Side-chain chemistry at a nanobody interface with Gp64

The site on Naesvirus Gp64 posed a problem of mixed chemistry. Two helical stretches and their adjoining loops presented small and aliphatic side chains, exposed backbone carbonyls, and charges of both signs. A binder had to cover the nonpolar parts while supplying partners for any polar groups it buried. None of the binders described here was made or assayed, so all structures and effects on binding are computed predictions.

Target sequence: MPQPTNTELAARYKKLPVDQFTITELTDALGVEVSAALLGTSKRAVYTVRNTNVLGIERHKLLIDAVRSKETECRERLLFMLQRRERREASRAAKAARADDKQ

Starting nanobody (VHH), 117 residues: QVQLVESGGGLVQAGGSLRLSCAASGITFSLLNMAWYRQDPGKQRALVARITTGGSTVYDDSVKGRFTISRDNAKNTVHLQMNSLKPEDTAVYYCNALNIRLNEMYWGQGTQVTVSS

Predicted structure:
């Protein structure tokens, strides 16, 4: 499957409702430091909940509400983080393909 | 206008104690998750301790058992009791607040802590 372009990513995340964001998307939109402060915890704990994708209803709502309070800024940050991640993965895949083609 | 004013820093011998205080004004203190961060030259600020509106606490591993964060909601203050100080605790310490309703983060000006060997 071809990777989405920057324009396609922007269109997708312009419309997606905030209450459908994953924990990773919510914490990317807010930033890990702000997320830790909102949840009353450490950055380490934020990374843990991103991996497990498990957060209680009250804490999940707290993140959703925080993104909604600064929605434009948060959506822009999320898009930046997604596009950066896609570029890094595309670069790794291209490097791996070149290594496989060597004799 | 929200202001955070730190006090209590200074020079202390290794093994000694300091108590940092931070007074918050211009905002409803009960809405603030409060924290202390430290900053070493050339590095980003790092969390030392946090206390939530409900009183739950989190500590960096390097300070557990030596530092205690507390809040006095009647006086709009947060404190960091720093015991058994080590030279590596030397840093500028910053008071930090997050208003959980407004999603607004605030910083104090910082207070120097220097621990001599």
């Amino acid at each position: 499957m071809p990777q989405p372009t920057n324009t396609e990513l922007a269109a997708r995340y312009k419309k997606l409702p905030v209450d459908q964001f994953t924990i990773t998307e919510l914490t990317d939109a807010l930033g890990v430091e702000v997320s830790a402060a909102l949840l009353g915890t450490s950055k380490r704990a934020v990374y843990t909940v991103r991996n497990t994708n498990v957060l209680g209803i009250e804490r999940h709502k707290l993140l959703i509400d925080a993104v909604r309070s600064k929605e434009t800024e948060c959506r822009e940050r999320l898009l930046f983080m997604l596009q950066r991640r896609e570029r890094r993965e595309a670069s790794r895949a291209a490097k791996a393909a070149r290594a496989d083609d060597k004799q | 206008q929200v202001q955070l004013v730190e006090s209590g820093g200074g020079l202390v011998q290794a093994g000694g104690s300091l108590r940092l205080s931070c007074a918050a004004s211009g905002i409803t203190f009960s809405l603030l998750n409060m924290a202390w961060y430290r900053q070493d030259p050339g590095k980003q600020r790092a969390l030392v301790a946090r206390i939530t509106t409900g009183g739950s606490t989190v500590y960096d591993d390097s300070v557990k058992g030596r530092f205690t964060i507390s809040r006095d909601n009647a006086k709009n203050t947060v404190h960091l009791q720093m015991n058994s100080l080590k030279p590596e605790d030397t840093a500028v310490y910053y008071c930090n607040a997050l208003n959980i309703r407004l999603n607004e983060m605030y910083w104090g000006q910082g207070t120097q802590v220097t621990v001599s060997s």

Residues are numbered sequentially along each chain, not by an antibody convention. In the starting model, nanobody residues Asn33 (CDR1) and Arg50 (CDR2) hydrogen-bonded to the target's backbone. In the framework, Tyr37 hydrogen-bonded to and packed against target Glu33, Leu47 lay against target Ser42, and Asp61 formed a salt bridge with target Arg44. Thr52 and Val58 of CDR2 and Leu98 and Asn103 of CDR3 added further contacts. Every mutation below was made in the nanobody and judged against the current lead, initially this starting design.

1. Leu102→Pro, in CDR3, was predicted to diminish binding. The leucine had only grazed target Ser69 and Lys70, yet the variant could not be placed reliably on the target. So little contact hardly explained the loss. Proline restricts the backbone and removes an amide hydrogen, so it may have distorted the loop.

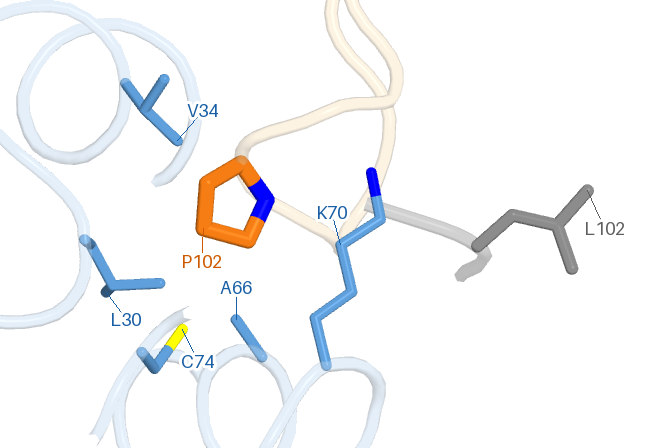
Leu102→Pro overlaid on the earlier pose near target Val34, Ala66 and Lys70, with the old side chain gray, the new one orange and target residues blue. Only one of the repeated predictions is pictured each time, with dashes for its possible hydrogen bonds; a bond that most other predictions lack is treated as absent in the text.

2. With Leu98→Arg, the modelled interaction got weaker. This CDR3 leucine had packed against target Ala37 and Leu38, and no dependable binding geometry emerged for the arginine. A charged guanidinium group is costly to remove from water, and those two nonpolar side chains probably offered little in return.

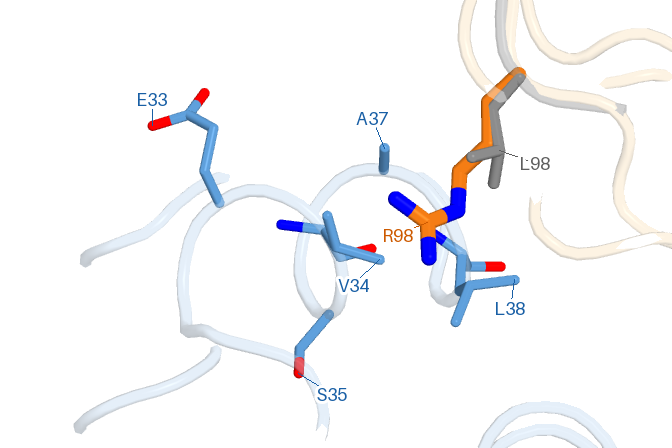
Leu98→Arg overlaid on the earlier pose, with target Glu33, Val34, Ala37 and Leu38.

3. Leu98→Ile was expected to reduce affinity. Isoleucine kept the size and hydrophobicity of the residue that had covered target Ala37 and Leu38, but the resulting complex was too uncertain to interpret. Its branch lies closer to the backbone, a shape that may have fitted less well in the starting design.

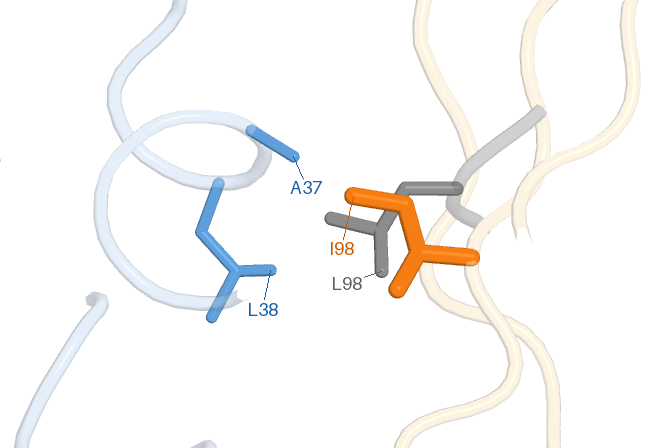
Leu98→Ile beside target Ala37 and Leu38.

4. Val58→Ala, in CDR2, was predicted to be harmful. Valine had rested against Thr41 in a loop of the target, whereas the alanine variant had no well-defined placement. Removing two methyl groups plausibly left the side chain too short to reach the threonine.

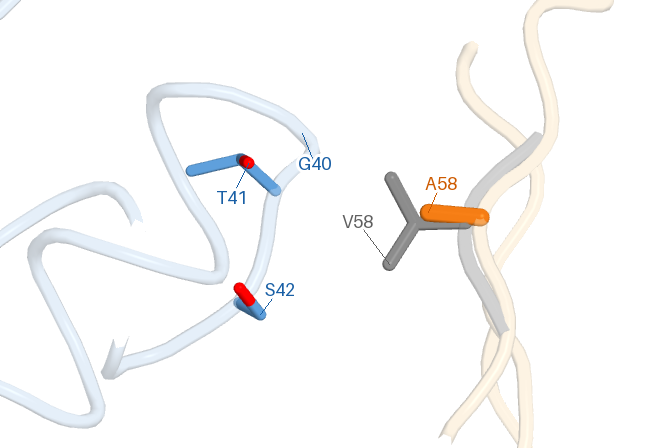
Val58→Ala overlaid on the earlier pose, next to target Gly40, Thr41 and Ser42.

5. Arg50→Tyr weakened the modelled interaction. The CDR2 arginine had done two jobs, lying against target Ala37 and Gly40 and hydrogen-bonding to the backbone of target Thr41. How the tyrosine variant would sit remained unresolved. Tyrosine can also donate a hydrogen bond, but its rigid ring presumably could not follow the same path.

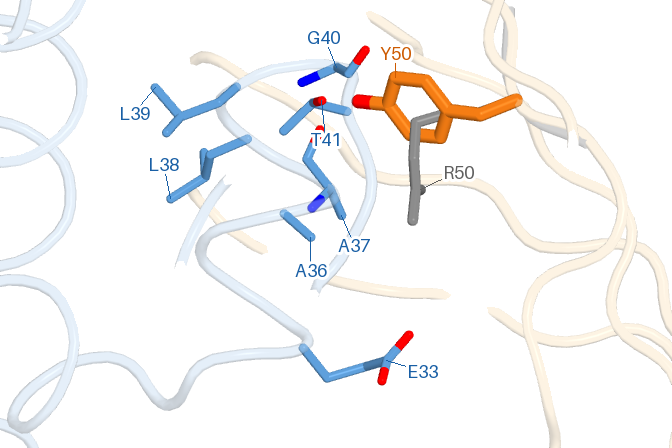
Arg50→Tyr overlaid on the earlier pose, with target Ala37, Gly40 and Thr41.

6. Arg50→Leu was predicted to diminish binding, and it yielded no trustworthy complex. Leucine might have supplied some packing against target Ala37 and Gly40, but its side chain could not hydrogen-bond to the Thr41 backbone. Together, the two replacements suggested a need for a long, flexible donor.

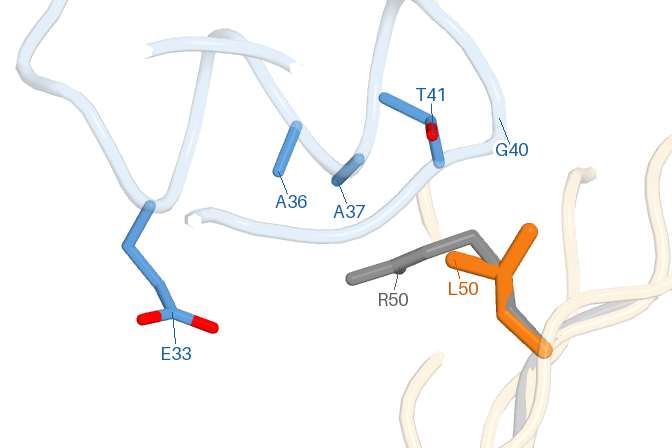
Arg50→Leu overlaid on the earlier pose, with target Ala36, Ala37, Gly40 and Thr41.

7. Leu102→Phe left predicted binding about the same. Like leucine, the ring only brushed target Ser69 and Lys70, and the neighboring nanobody residue Asn103 lost its hydrogen bond to the backbone of target Ala66. Extra bulk apparently gained nothing at this fringe position, and the leucine was kept.

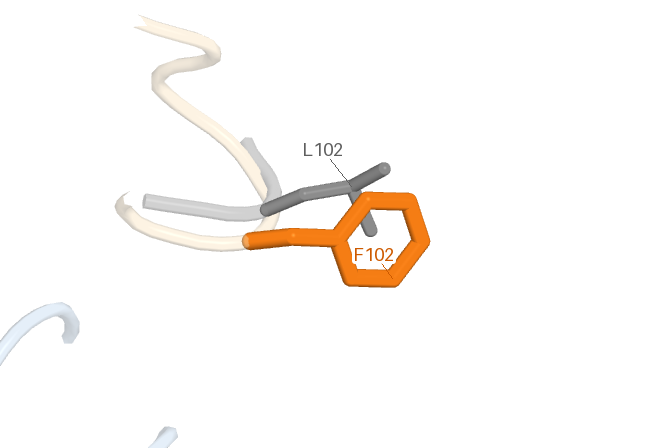
Leu102→Phe, with no target residue close enough to be drawn.

8. Asn33→Gly, in CDR1, was expected to reduce affinity. The asparagine had hydrogen-bonded to the backbone of target Ala37, and without it the nanobody's position became uncertain. Carbonyls at the end of a helix often lack partners within the helix, so a well-placed amide probably suited this spot. Glycine had no side chain to offer.

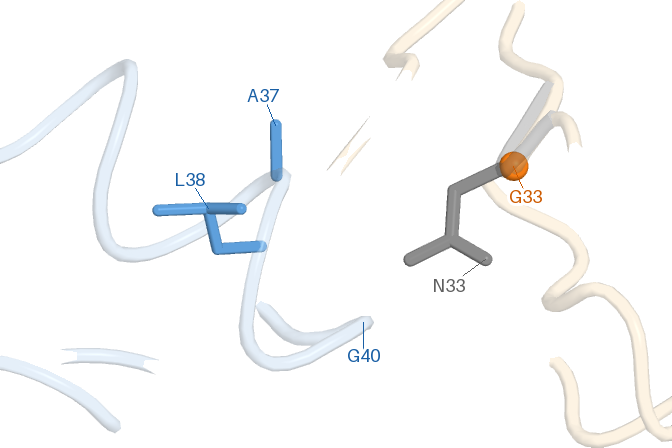
Asn33→Gly overlaid on the earlier pose, near target Ala37, Leu38 and Gly40.

9. Asn103→Tyr, in CDR3, was predicted to boost binding greatly. Asparagine had packed against target Ala66 and hydrogen-bonded to its backbone. Tyrosine gave up that bond but spread across target Leu38, Asp65, Ala66 and Ser69, while its own backbone kept a hydrogen bond to target Lys70. Elsewhere in CDR3, Ile100 gained contact with target Leu38, and Met105 with target Glu33. The broad ring seemed to bridge the two helical stretches, burying enough surface to outweigh the lost bond. This variant became the current lead.

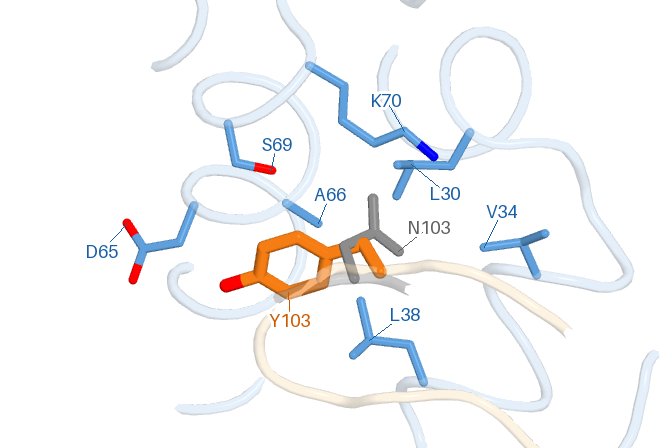
Asn103→Tyr among target Leu38, Asp65, Ala66, Ser69 and Lys70.

10. Ile100→Val was predicted to be harmless, though it brought no gain. Both of these β-branched side chains reached from CDR3 to target Leu38, so the extra carbon of isoleucine appeared dispensable. The current lead retained Ile100.

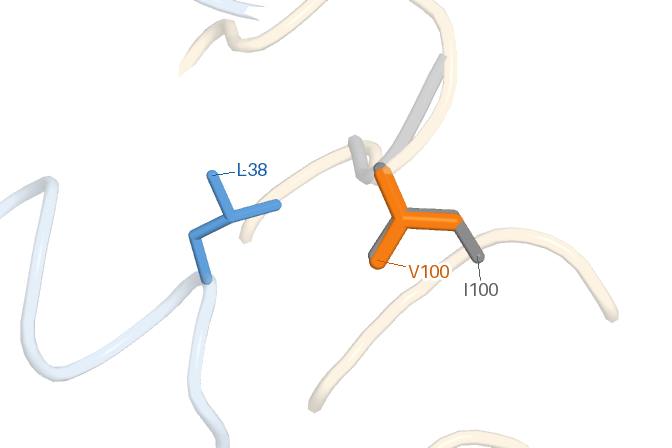
Ile100→Val beside target Leu38.

11. Met105→Ile made the modelled interaction much weaker. The CDR3 methionine had lain along target Glu33 and Val34, but the isoleucine variant found no convincing arrangement. Hydrophobicity alone was evidently insufficient. A slender, flexible chain may have reached a surface that a shorter, branched one could not.

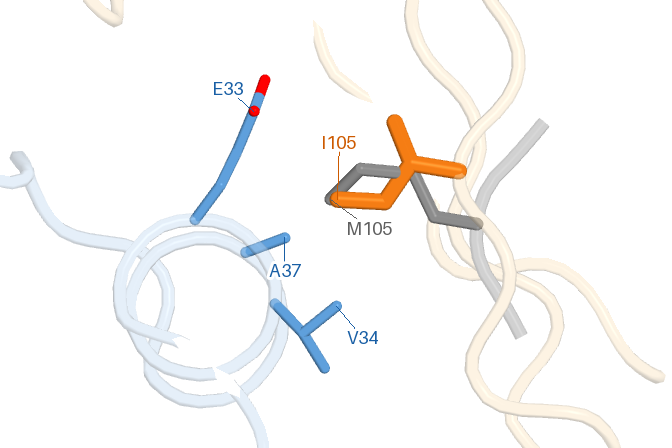
Met105→Ile with target Glu33, Val34 and Ala37.

12. A sharp drop in affinity was expected for Leu98→Glu. The mutation put a carboxylate where leucine had covered target Ala37 and Leu38, and the complex could no longer be modelled with confidence. Since arginine had also fared poorly, the likely problem was burying a charge of either sign, perhaps worsened here by nearby target Glu33.

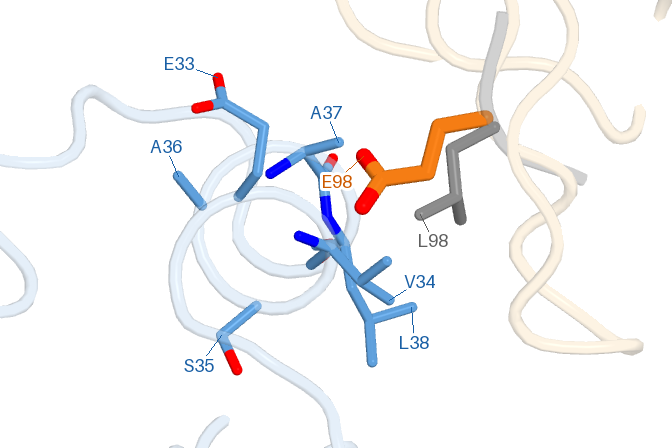
Leu98→Glu overlaid on the earlier pose, with target Glu33, Val34, Ala37 and Leu38.

13. Arg50→Tyr, now made alongside Tyr103, was predicted to be very harmful. Arginine had still packed against target Ala37 and Gly40 and bonded to the Thr41 backbone, and its replacement again left the binding mode in doubt. The improved CDR3 apparently could not compensate for disturbing this part of the interface.

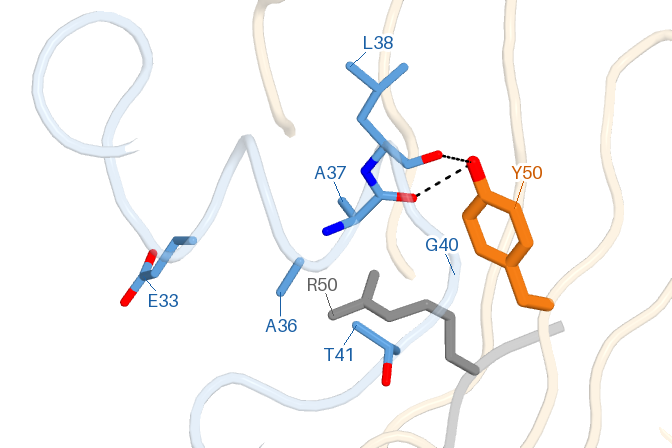
Arg50→Tyr near target Ala37, Leu38, Gly40 and Thr41.

14. Asn33→Gln was predicted to diminish binding severely. In the current lead, asparagine hydrogen-bonded to the backbones of both target Ala37 and Leu38, while the glutamine variant gave no credible complex. Glutamine carries the same amide one methylene farther out. Taken with the glycine result, this suggested that the amide had to be held at just the right distance.

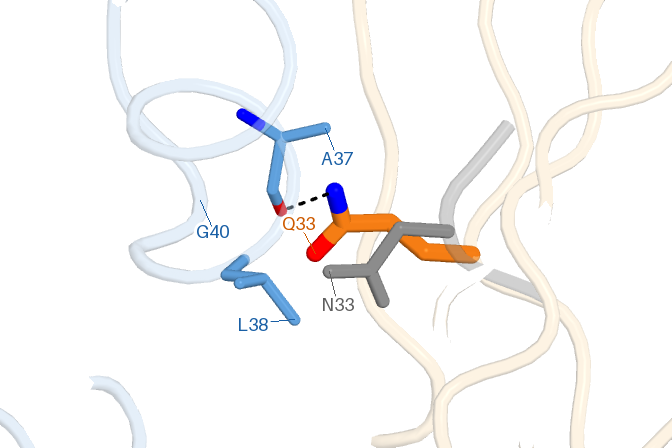
Asn33→Gln near target Ala37, Leu38 and Gly40.

15. With Leu102→Ile, the modelled interaction was essentially unchanged. Either side chain made only marginal contact with target Lys70, although the variant lost the packing between nanobody Met105 and target Glu33. As with phenylalanine, side-chain shape seemed to matter little here, and the mutation was not carried forward.

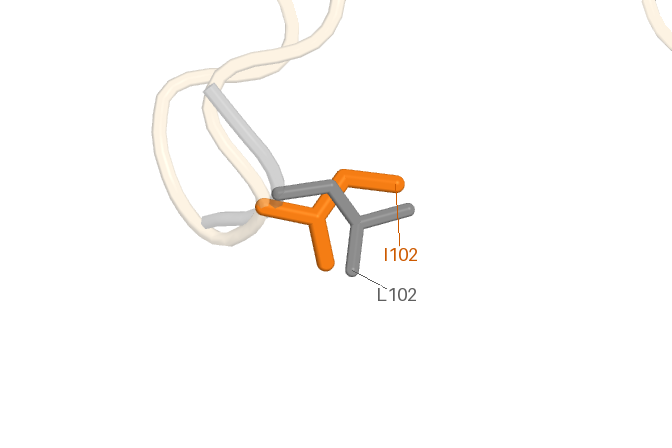
Leu102→Ile, with no target residue near enough to appear.

16. Leu98→Ile, this time in the presence of Tyr103, was expected to enhance affinity. Isoleucine packed against target Ala37 and Leu38, as leucine had, but the surrounding CDR3 contacts shifted. Tyr103 gained target Leu62, while Ile100 lost target Leu38 and Met105 lost target Glu33. That exchange did not by itself explain the gain, although the loop may have settled into a better fit. The same mutation had been unfavorable in variant 3, so its predicted effect depended on residue 103. This variant became the current lead.

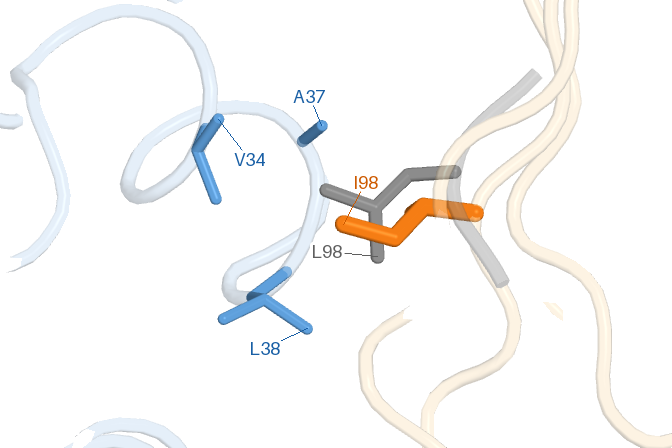
Leu98→Ile with target Val34, Ala37 and Leu38.

17. Tyr103→Arg made the modelled interaction far weaker. The ring had covered target Leu62, Asp65, Ala66 and Ser69, and no reliable placement was found for the arginine variant. Although arginine might in principle have paired with Asp65, a flexible, charged chain was probably a poor substitute for a broad aromatic face.

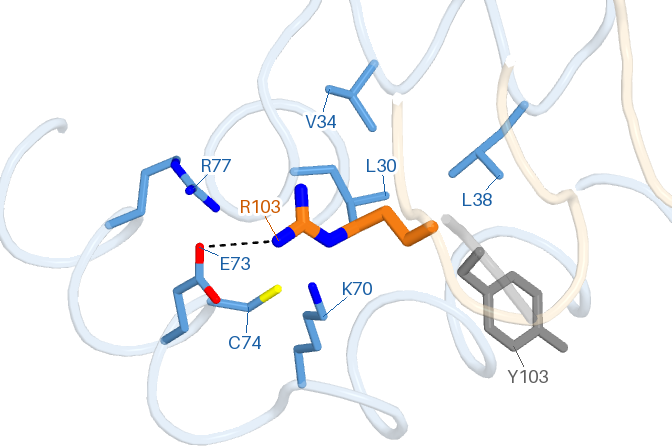
Tyr103→Arg with target Val34, Leu38, Lys70 and Glu73.

The best design overall was variant 16, carrying Leu98→Ile/Asn103→Tyr. It was predicted to bind far more strongly than the starting nanobody, although confidence in its modelled interface was only moderate.

Final sequence: QVQLVESGGGLVQAGGSLRLSCAASGITFSLLNMAWYRQDPGKQRALVARITTGGSTVYDDSVKGRFTISRDNAKNTVHLQMNSLKPEDTAVYYCNAINIRLYEMYWGQGTQVTVSS

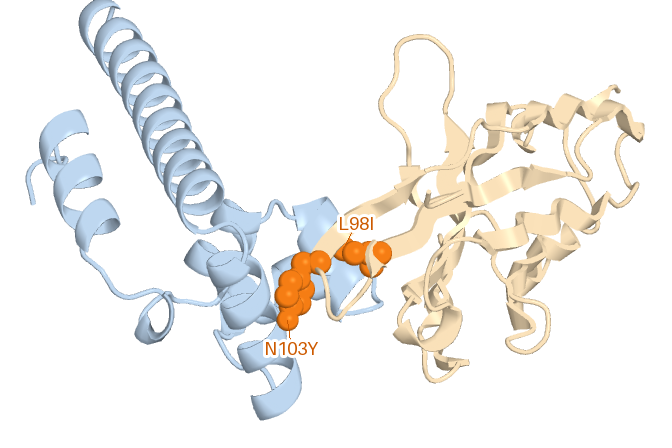
The final complex, with the target pale blue, the nanobody pale orange and the side chains that differ from the start as orange spheres.

For this target, the predictions favored polar anchors on exposed backbone, combined with close packing from CDR3. The anchors were nanobody Asn33, a short amide bonded to target Ala37 and Leu38, and Arg50, a long donor reaching target Thr41. Packing was best served by an aromatic Tyr103 across target Leu62, Asp65, Ala66 and Ser69, an aliphatic residue 98 on target Ala37 and Leu38 (isoleucine once Tyr103 was present), a flexible Met105 on target Val34, and Val58 on target Thr41. Nanobody Tyr37, Leu47, Thr52 and Asp61 kept their contacts but were never varied, while positions 100 and 102 tolerated the other aliphatic or aromatic side chains tried. The predictions argued against charge at 98, arginine at 103, proline at 102, β-branching at 105, a shorter side chain at 58, and replacing either Asn33 or Arg50.